User: The target is a TIGR01244 family phosphatase from Silanimonas sp.

Target sequence: MELRCLTPELCVAGQIDPTDLPAIAEAGFGSVICNRPDGEQPDQPSWQAIEQAALQQGLRFAHLPVVGGLINAQQVQEFERLLASLPGPILAYCRSGQRCTVLWVYSQARHQAWPELLEQAARAGYDLRALAPPPQS

Starting nanobody, numbered sequentially rather than by an antibody scheme: DVQLVESGGGVVQPGGSLRLSCVASGYISDRYSMGWYRQAPGKEREKVAHIINYRATNYADSAKGRFTISRDESKNTVYLQMNSLRPEDTAAYYCRAYDIDKGEAYWGQGTLVTVSS

The predicted pose of the binder on its target:
Amino acid sequence: MELRCLTPELCVAGQIDPTDLPAIAEAGFGSVICNRPDGEQPDQPSWQAIEQAALQQGLRFAHLPVVGGLINAQQVQEFERLLASLPGPILAYCRSGQRCTVLWVYSQARHQAWPELLEQAARAGYDLRALAPPPQS
Amino acid sequence: DVQLVESGGGVVQPGGSLRLSCVASGYISDRYSMGWYRQAPGKEREKVAHIINYRATNYADSAKGRFTISRDESKNTVYLQMNSLRPEDTAAYYCRAYDIDKGEAYWGQGTLVTVSS
């Protein structure tokens, strides 16, 4: 599992397996967010299998699937709401962690300068230099 | 193979502060969850704090607002800053390195903290 922590409250990862959840809980995570739609690969665990494994370990769980390149404002708003309400630290996963990181960067855009957010993503291993900033409000 | 050596324990009055250190020898990857646990006489070992990937932290309710875990990658060291200490914080404190990928834990020998007037 390639774990990348963006903040004291949020880490991102690629696809996890239900058998990873005991170790995720033992490491000290409080919640898991699934950002990956089901069916992107033949052997991909369903989000429900991950949810069940998370709940068995006492973790909270949220399902917010997004398709790369098609992340909209409502999804960003919901991601921000989840970050504020779920017990931390949170592990968000998708295929590689990149969509989770895009959601995070967009959720923080009204709070931090865009170049600083891209640098934070880069330190975590995600090159988002091609990502357009959201419109200013 | 990871070996952990704790230090910084001692006797302190209520309201006092201590800083515990845990020096790791051997390789500690960024996939480790480092943590502090404690065990008071006659009680089970309990979580105090975790730090994951040098960044993400989790605290037991009894530690929130009083204790801070941190990690110095360059010194291969984990710290626990303990403030506003109370007699109920009296325990042996243990450092743990948890390899998230293998599901394996490594423990130090512990350092004793006594809080009494």

Reply: All structures and binding effects discussed here are predicted by computation, not measured.

User: What does N53D/R96P/Y98A do to the nanobody?

Reply: It ranks far lower than the starting design, with no reliable pose. In the original, N53 hydrogen-bonds to the target's L3 backbone, R96 forms a salt bridge with target E26, and Y98 lies against the helix carrying A23, E26 and A27. Proline cannot supply that charge and alanine covers little surface, so several losses may add up.

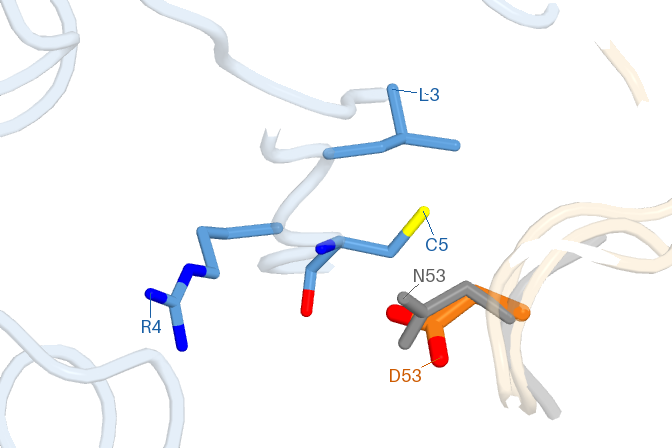
N53D laid onto the earlier pose near target L3, R4 and C5, with the old side chain gray, the new one orange and target residues blue. The close-ups each come from a single predicted structure, whose polar contacts are dashed; some don't hold up in repeat predictions, and the text doesn't count them.

User: What about I52F/Y98F?

Reply: This pair is predicted to be very harmful. Binder I52 touches target A27, G28 and F29, whereas F52 keeps F29 and shifts toward L3 and C5. F98 loses contact with A27. Binder R31 gains a hydrogen bond to the target's M1 backbone, but H50 and D101 lose theirs to A27 and M1, suggesting a disturbed fit.

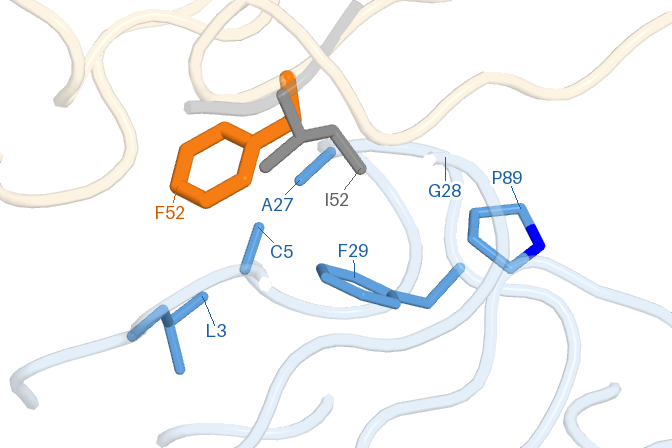
I52F with target L3, C5, A27, G28 and F29.

User: And S33N/R55Y/T57I/Y98H?

Reply: The variant ranks much lower, and its placement is uncertain. Binder S33 normally hydrogen-bonds to the target's A27 backbone, and R55 to that of L6. Longer or bulkier side chains may not preserve that geometry. T57 binds target P8 backbone to backbone, which isoleucine could do in principle.

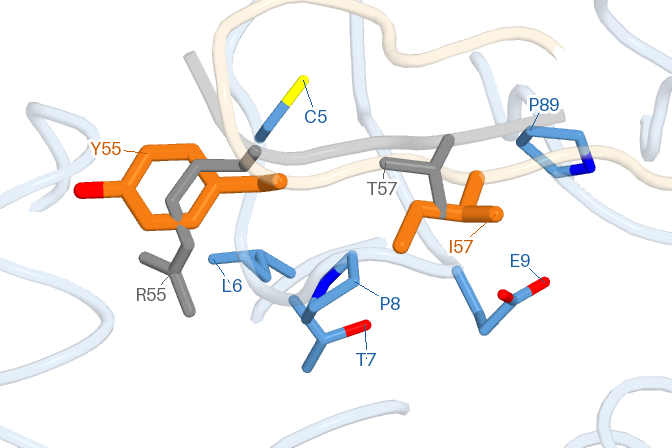
R55Y and T57I near target C5, L6, T7 and P8.

User: How does S33G/R96N/I100E fare?

Reply: It falls far below the start, without a dependable pose. The binder gives up the S33 hydroxyl and the R96 charge. Glutamate also replaces I100, which rests on target A23 and A27, a nonpolar patch that probably suits a charge poorly.

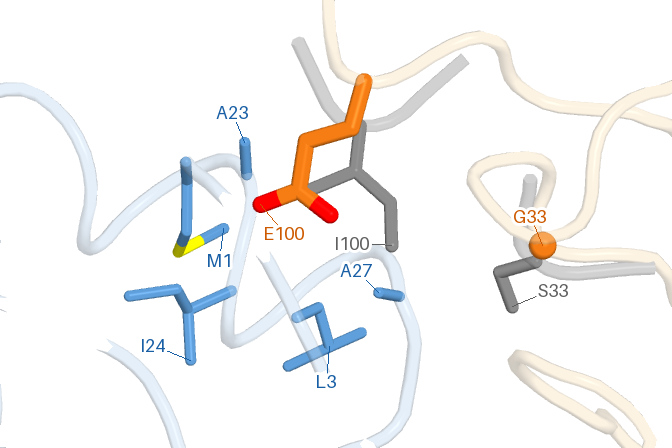
I100E and S33G laid onto the earlier pose near target A23, I24 and A27.

User: What happens with A56M/N58Y/R96H/Y98F?

Reply: These replacements are predicted to be strongly harmful, leaving no trustworthy complex. Binder A56 and N58 sit against target P89, with N58 hydrogen-bonding to the G28 and G88 backbones. Larger residues might crowd these loops, while histidine is a short, mostly neutral substitute for R96.

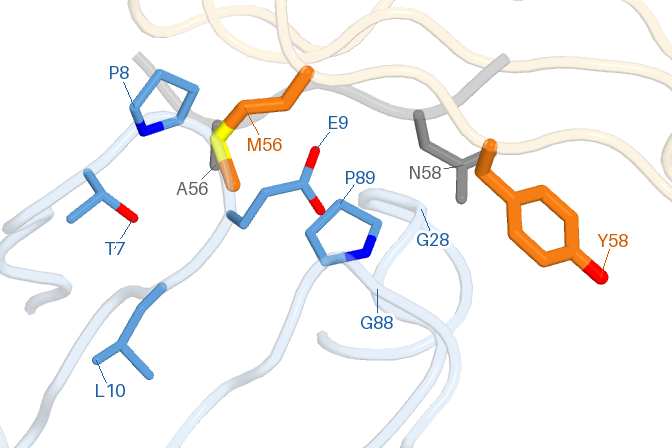
A56M and N58Y near target P8, G28, G88 and P89.

User: Next is N53W/R55T/A56K/D101H.

Reply: It ranks far lower, and no pose is well supported. Binder N53, R55 and D101 hydrogen-bond to the backbone of target L3, L6 and M1, respectively. Changing them together may loosen the hold on the target's N-terminal stretch.

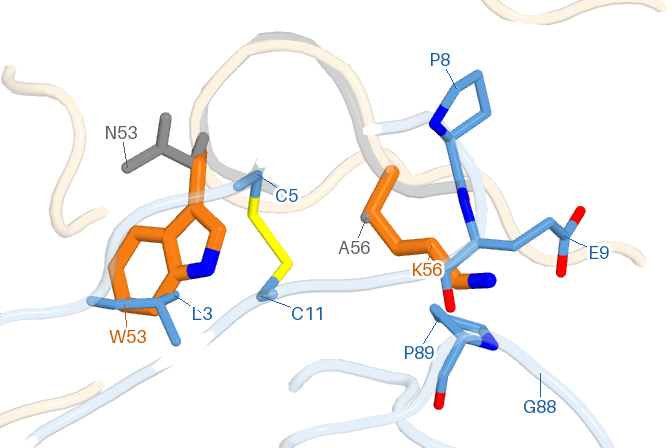
N53W and A56K laid onto the earlier pose near target L3, C5, P8 and P89.

User: What is predicted for S33T/A56R/Y98L?

Reply: Another large drop in rank, with the binding mode unresolved. Threonine adds a methyl where binder S33 meets target A27, arginine puts a long, charged chain where A56 meets P89, and leucine replaces the Y98 ring on the helix. Their effects cannot be separated.

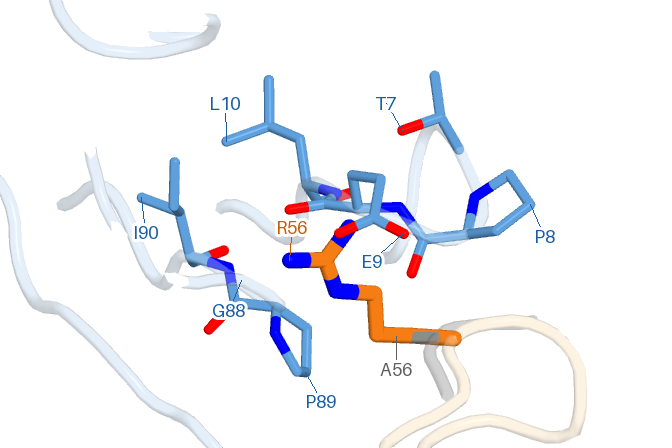
A56R laid onto the earlier pose near target P8, G88 and P89.

User: And R55K/A56G/T57P/I100M?

Reply: This combination is predicted to be very harmful and docks in no clear way. Proline lacks the backbone NH that binder T57 may use to pair with target P8, and glycine removes the methyl touching P89. Either could unsettle CDR2, though the other replacements may contribute.

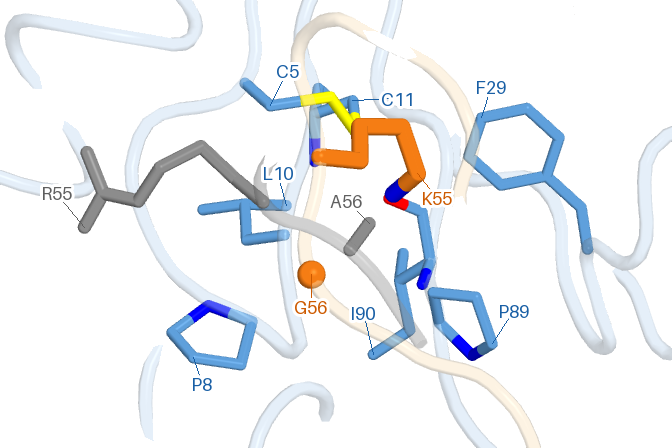
R55K and A56G laid onto the earlier pose near target C5, P8 and P89.

User: How about R55I/A105M?

Reply: It ranks higher and becomes the current lead. Binder I55 gives up arginine's hydrogen bond to target L6 but keeps C5 and T7 and adds P8. M105 reaches target E26, where alanine had no steady contact. Added nonpolar contact plausibly helps, though neither replacement is tested alone.

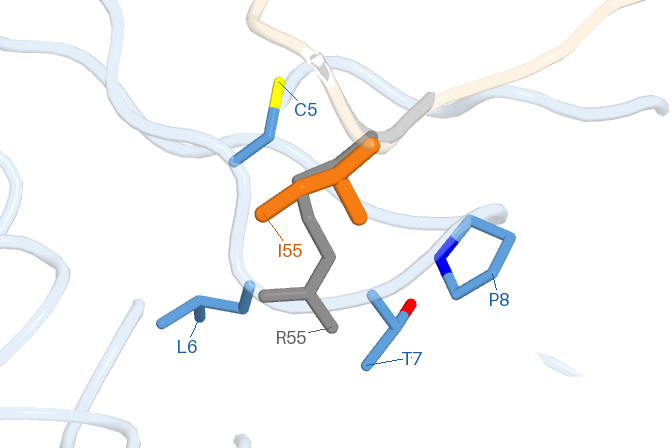
R55I with target C5, L6, T7 and P8.

User: What does I52M/N53W do on that background?

Reply: It ranks far below the current lead and lacks a credible pose. In the lead, binder I52 fits against target A27, G28 and F29, and N53 hydrogen-bonds to the C5 backbone. Flexible methionine may fit less snugly, and tryptophan may be too large beside the strand.

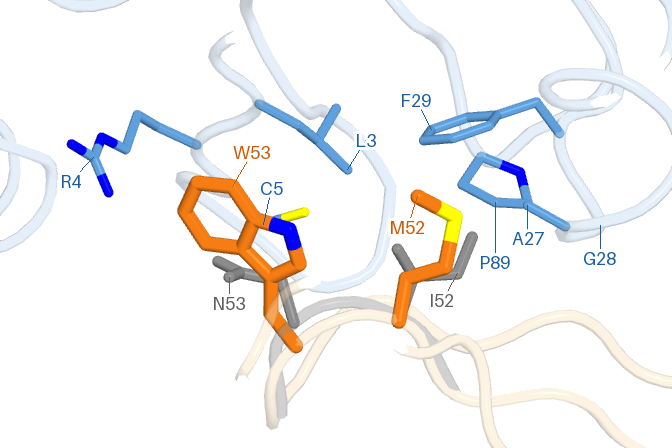
I52M and N53W laid onto the earlier pose near target C5, A27, G28 and F29.

User: And S33N/A56R/R96H/Y98D?

Reply: The set is predicted to be severely harmful, with no settled placement. Binder A56 touches target C5 and P89 in the lead, perhaps leaving little room for arginine. Removing R96 while adding D98 would also exchange attraction to target E26 for likely repulsion.

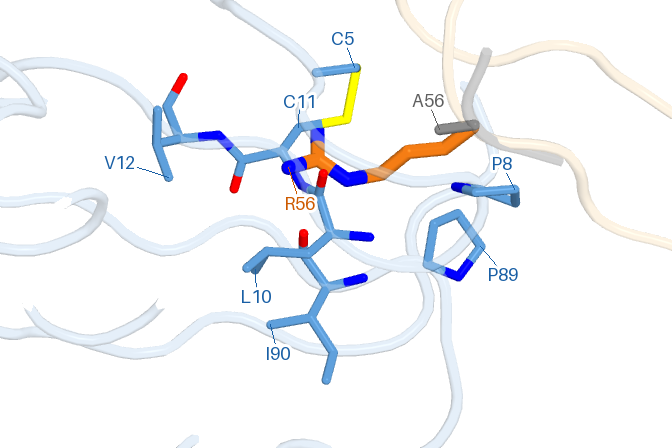
A56R laid onto the earlier pose near target C5, P8 and P89.

User: Where does S33E/N53F/R96D/I100N land?

Reply: Much lower than the current lead, again without a reliable complex. Acids replace binder S33 and R96, which hydrogen-bond to the backbone of target A27 and E26. Carboxylates cannot donate such bonds, and E26 probably repels them. Asparagine also makes the I100 contact with A27 polar.

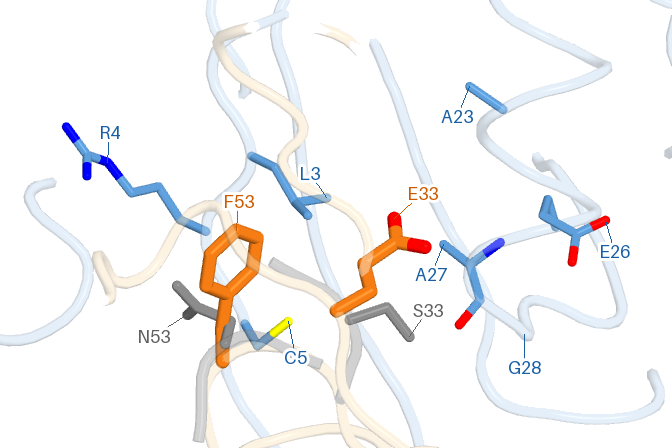
N53F and S33E laid onto the earlier pose near target C5, E26 and A27.

User: What about I52W/I55M/T57S/I100V?

Reply: It ranks far lower, and its pose is doubtful. Tryptophan may overfill binder I52's place beside target A27, G28 and F29. The other replacements are milder changes at contacts with C5, P8 and A27, but none is isolated.

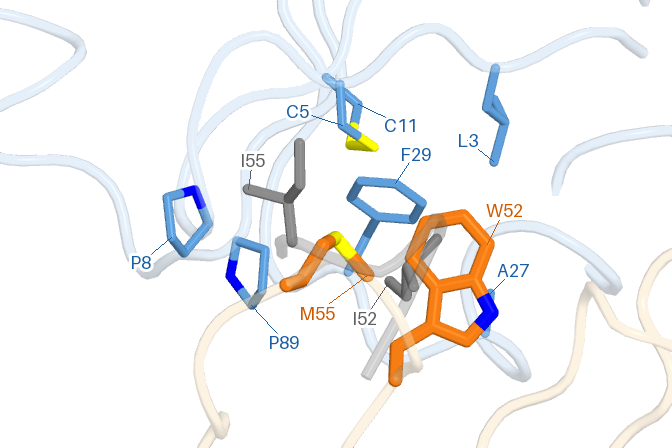
I52W and I55M near target C5, P8, A27 and F29.

User: How does D30H/R31N/N53G compare?

Reply: It is predicted to be helpful and takes over as the current lead. Binder D30 and R31 only graze the target, whereas H30 hydrogen-bonds to target E2, and N31 to the M1 and L3 backbones. G53 gives up the hydrogen bond to C5, and binder A56 loses P89. The new CDR1 bonds may outweigh those losses.

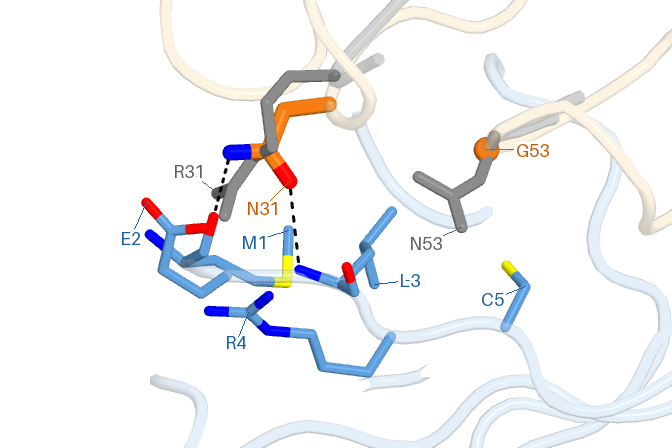
R31N and N53G with target M1, E2, L3, R4 and C5.

User: And S29D/Y98L/I100V/D101P?

Reply: This variant ranks higher still, so its replacements are kept. Binder L98 retains target E26 and A27 but releases A23, while V100 adds L3 and I24 to A23 and A27. P101 rests against M1 instead of hydrogen-bonding to it. Elsewhere, binder Y37 gains a hydrogen bond to E26, and N31 settles against E2. Position 29 has no steady contact before or after, so contacts do not explain its role.

CDR3 seems to fit the nonpolar patch more closely. Y98L and I100V each appear in an earlier, much lower-ranked variant, so their companions evidently matter.

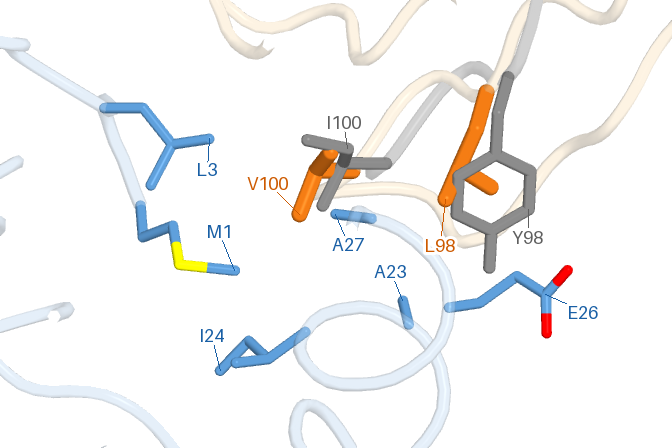
I100V and Y98L with target L3, A23, I24, E26 and A27.

User: Which design is best overall?

Reply: The last variant, which ranks far higher than the start and has a confidently predicted interface. It carries S29D/D30H/R31N/N53G/R55I/Y98L/I100V/D101P/A105M.

Final sequence: DVQLVESGGGVVQPGGSLRLSCVASGYIDHNYSMGWYRQAPGKEREKVAHIIGYIATNYADSAKGRFTISRDESKNTVYLQMNSLRPEDTAAYYCRALDVPKGEMYWGQGTLVTVSS

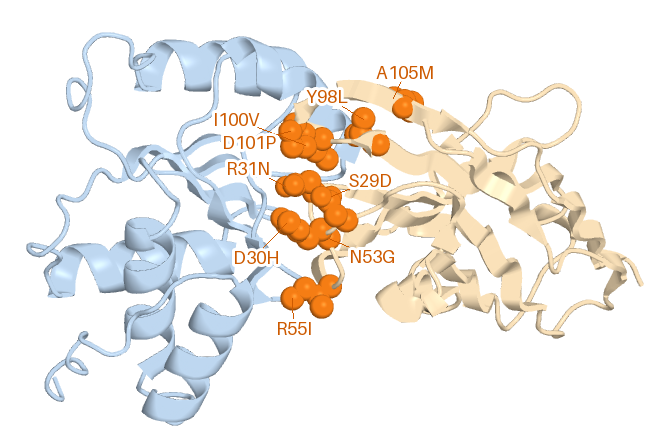
The final complex, with the target pale blue, the binder pale orange and side chains that differ from the start as orange spheres.

User: What does this target want from a binder?

Reply: The predictions favor a close fit around target E26, A27 and G28. Binder R96 supplies a positive charge for E26, supported by Y37 and M105, while S33, H50 and N58 offer polar groups to the A27 and G28 backbones. Moderately sized aliphatic residues at binder positions 52, 98 and 100 cover the neighboring nonpolar surface.

Along the target's N-terminal stretch, they favor hydrogen-bonding side chains at binder positions 30 and 31, nonpolar contacts from I55, A56 and P101, and a backbone at 57 that can pair with target P8.

They argue against bulky residues at binder positions 52, 53 and 56, acids near target E26, and replacing binder S33 or R96. Every variant changes several residues, so these preferences are inferred from combinations.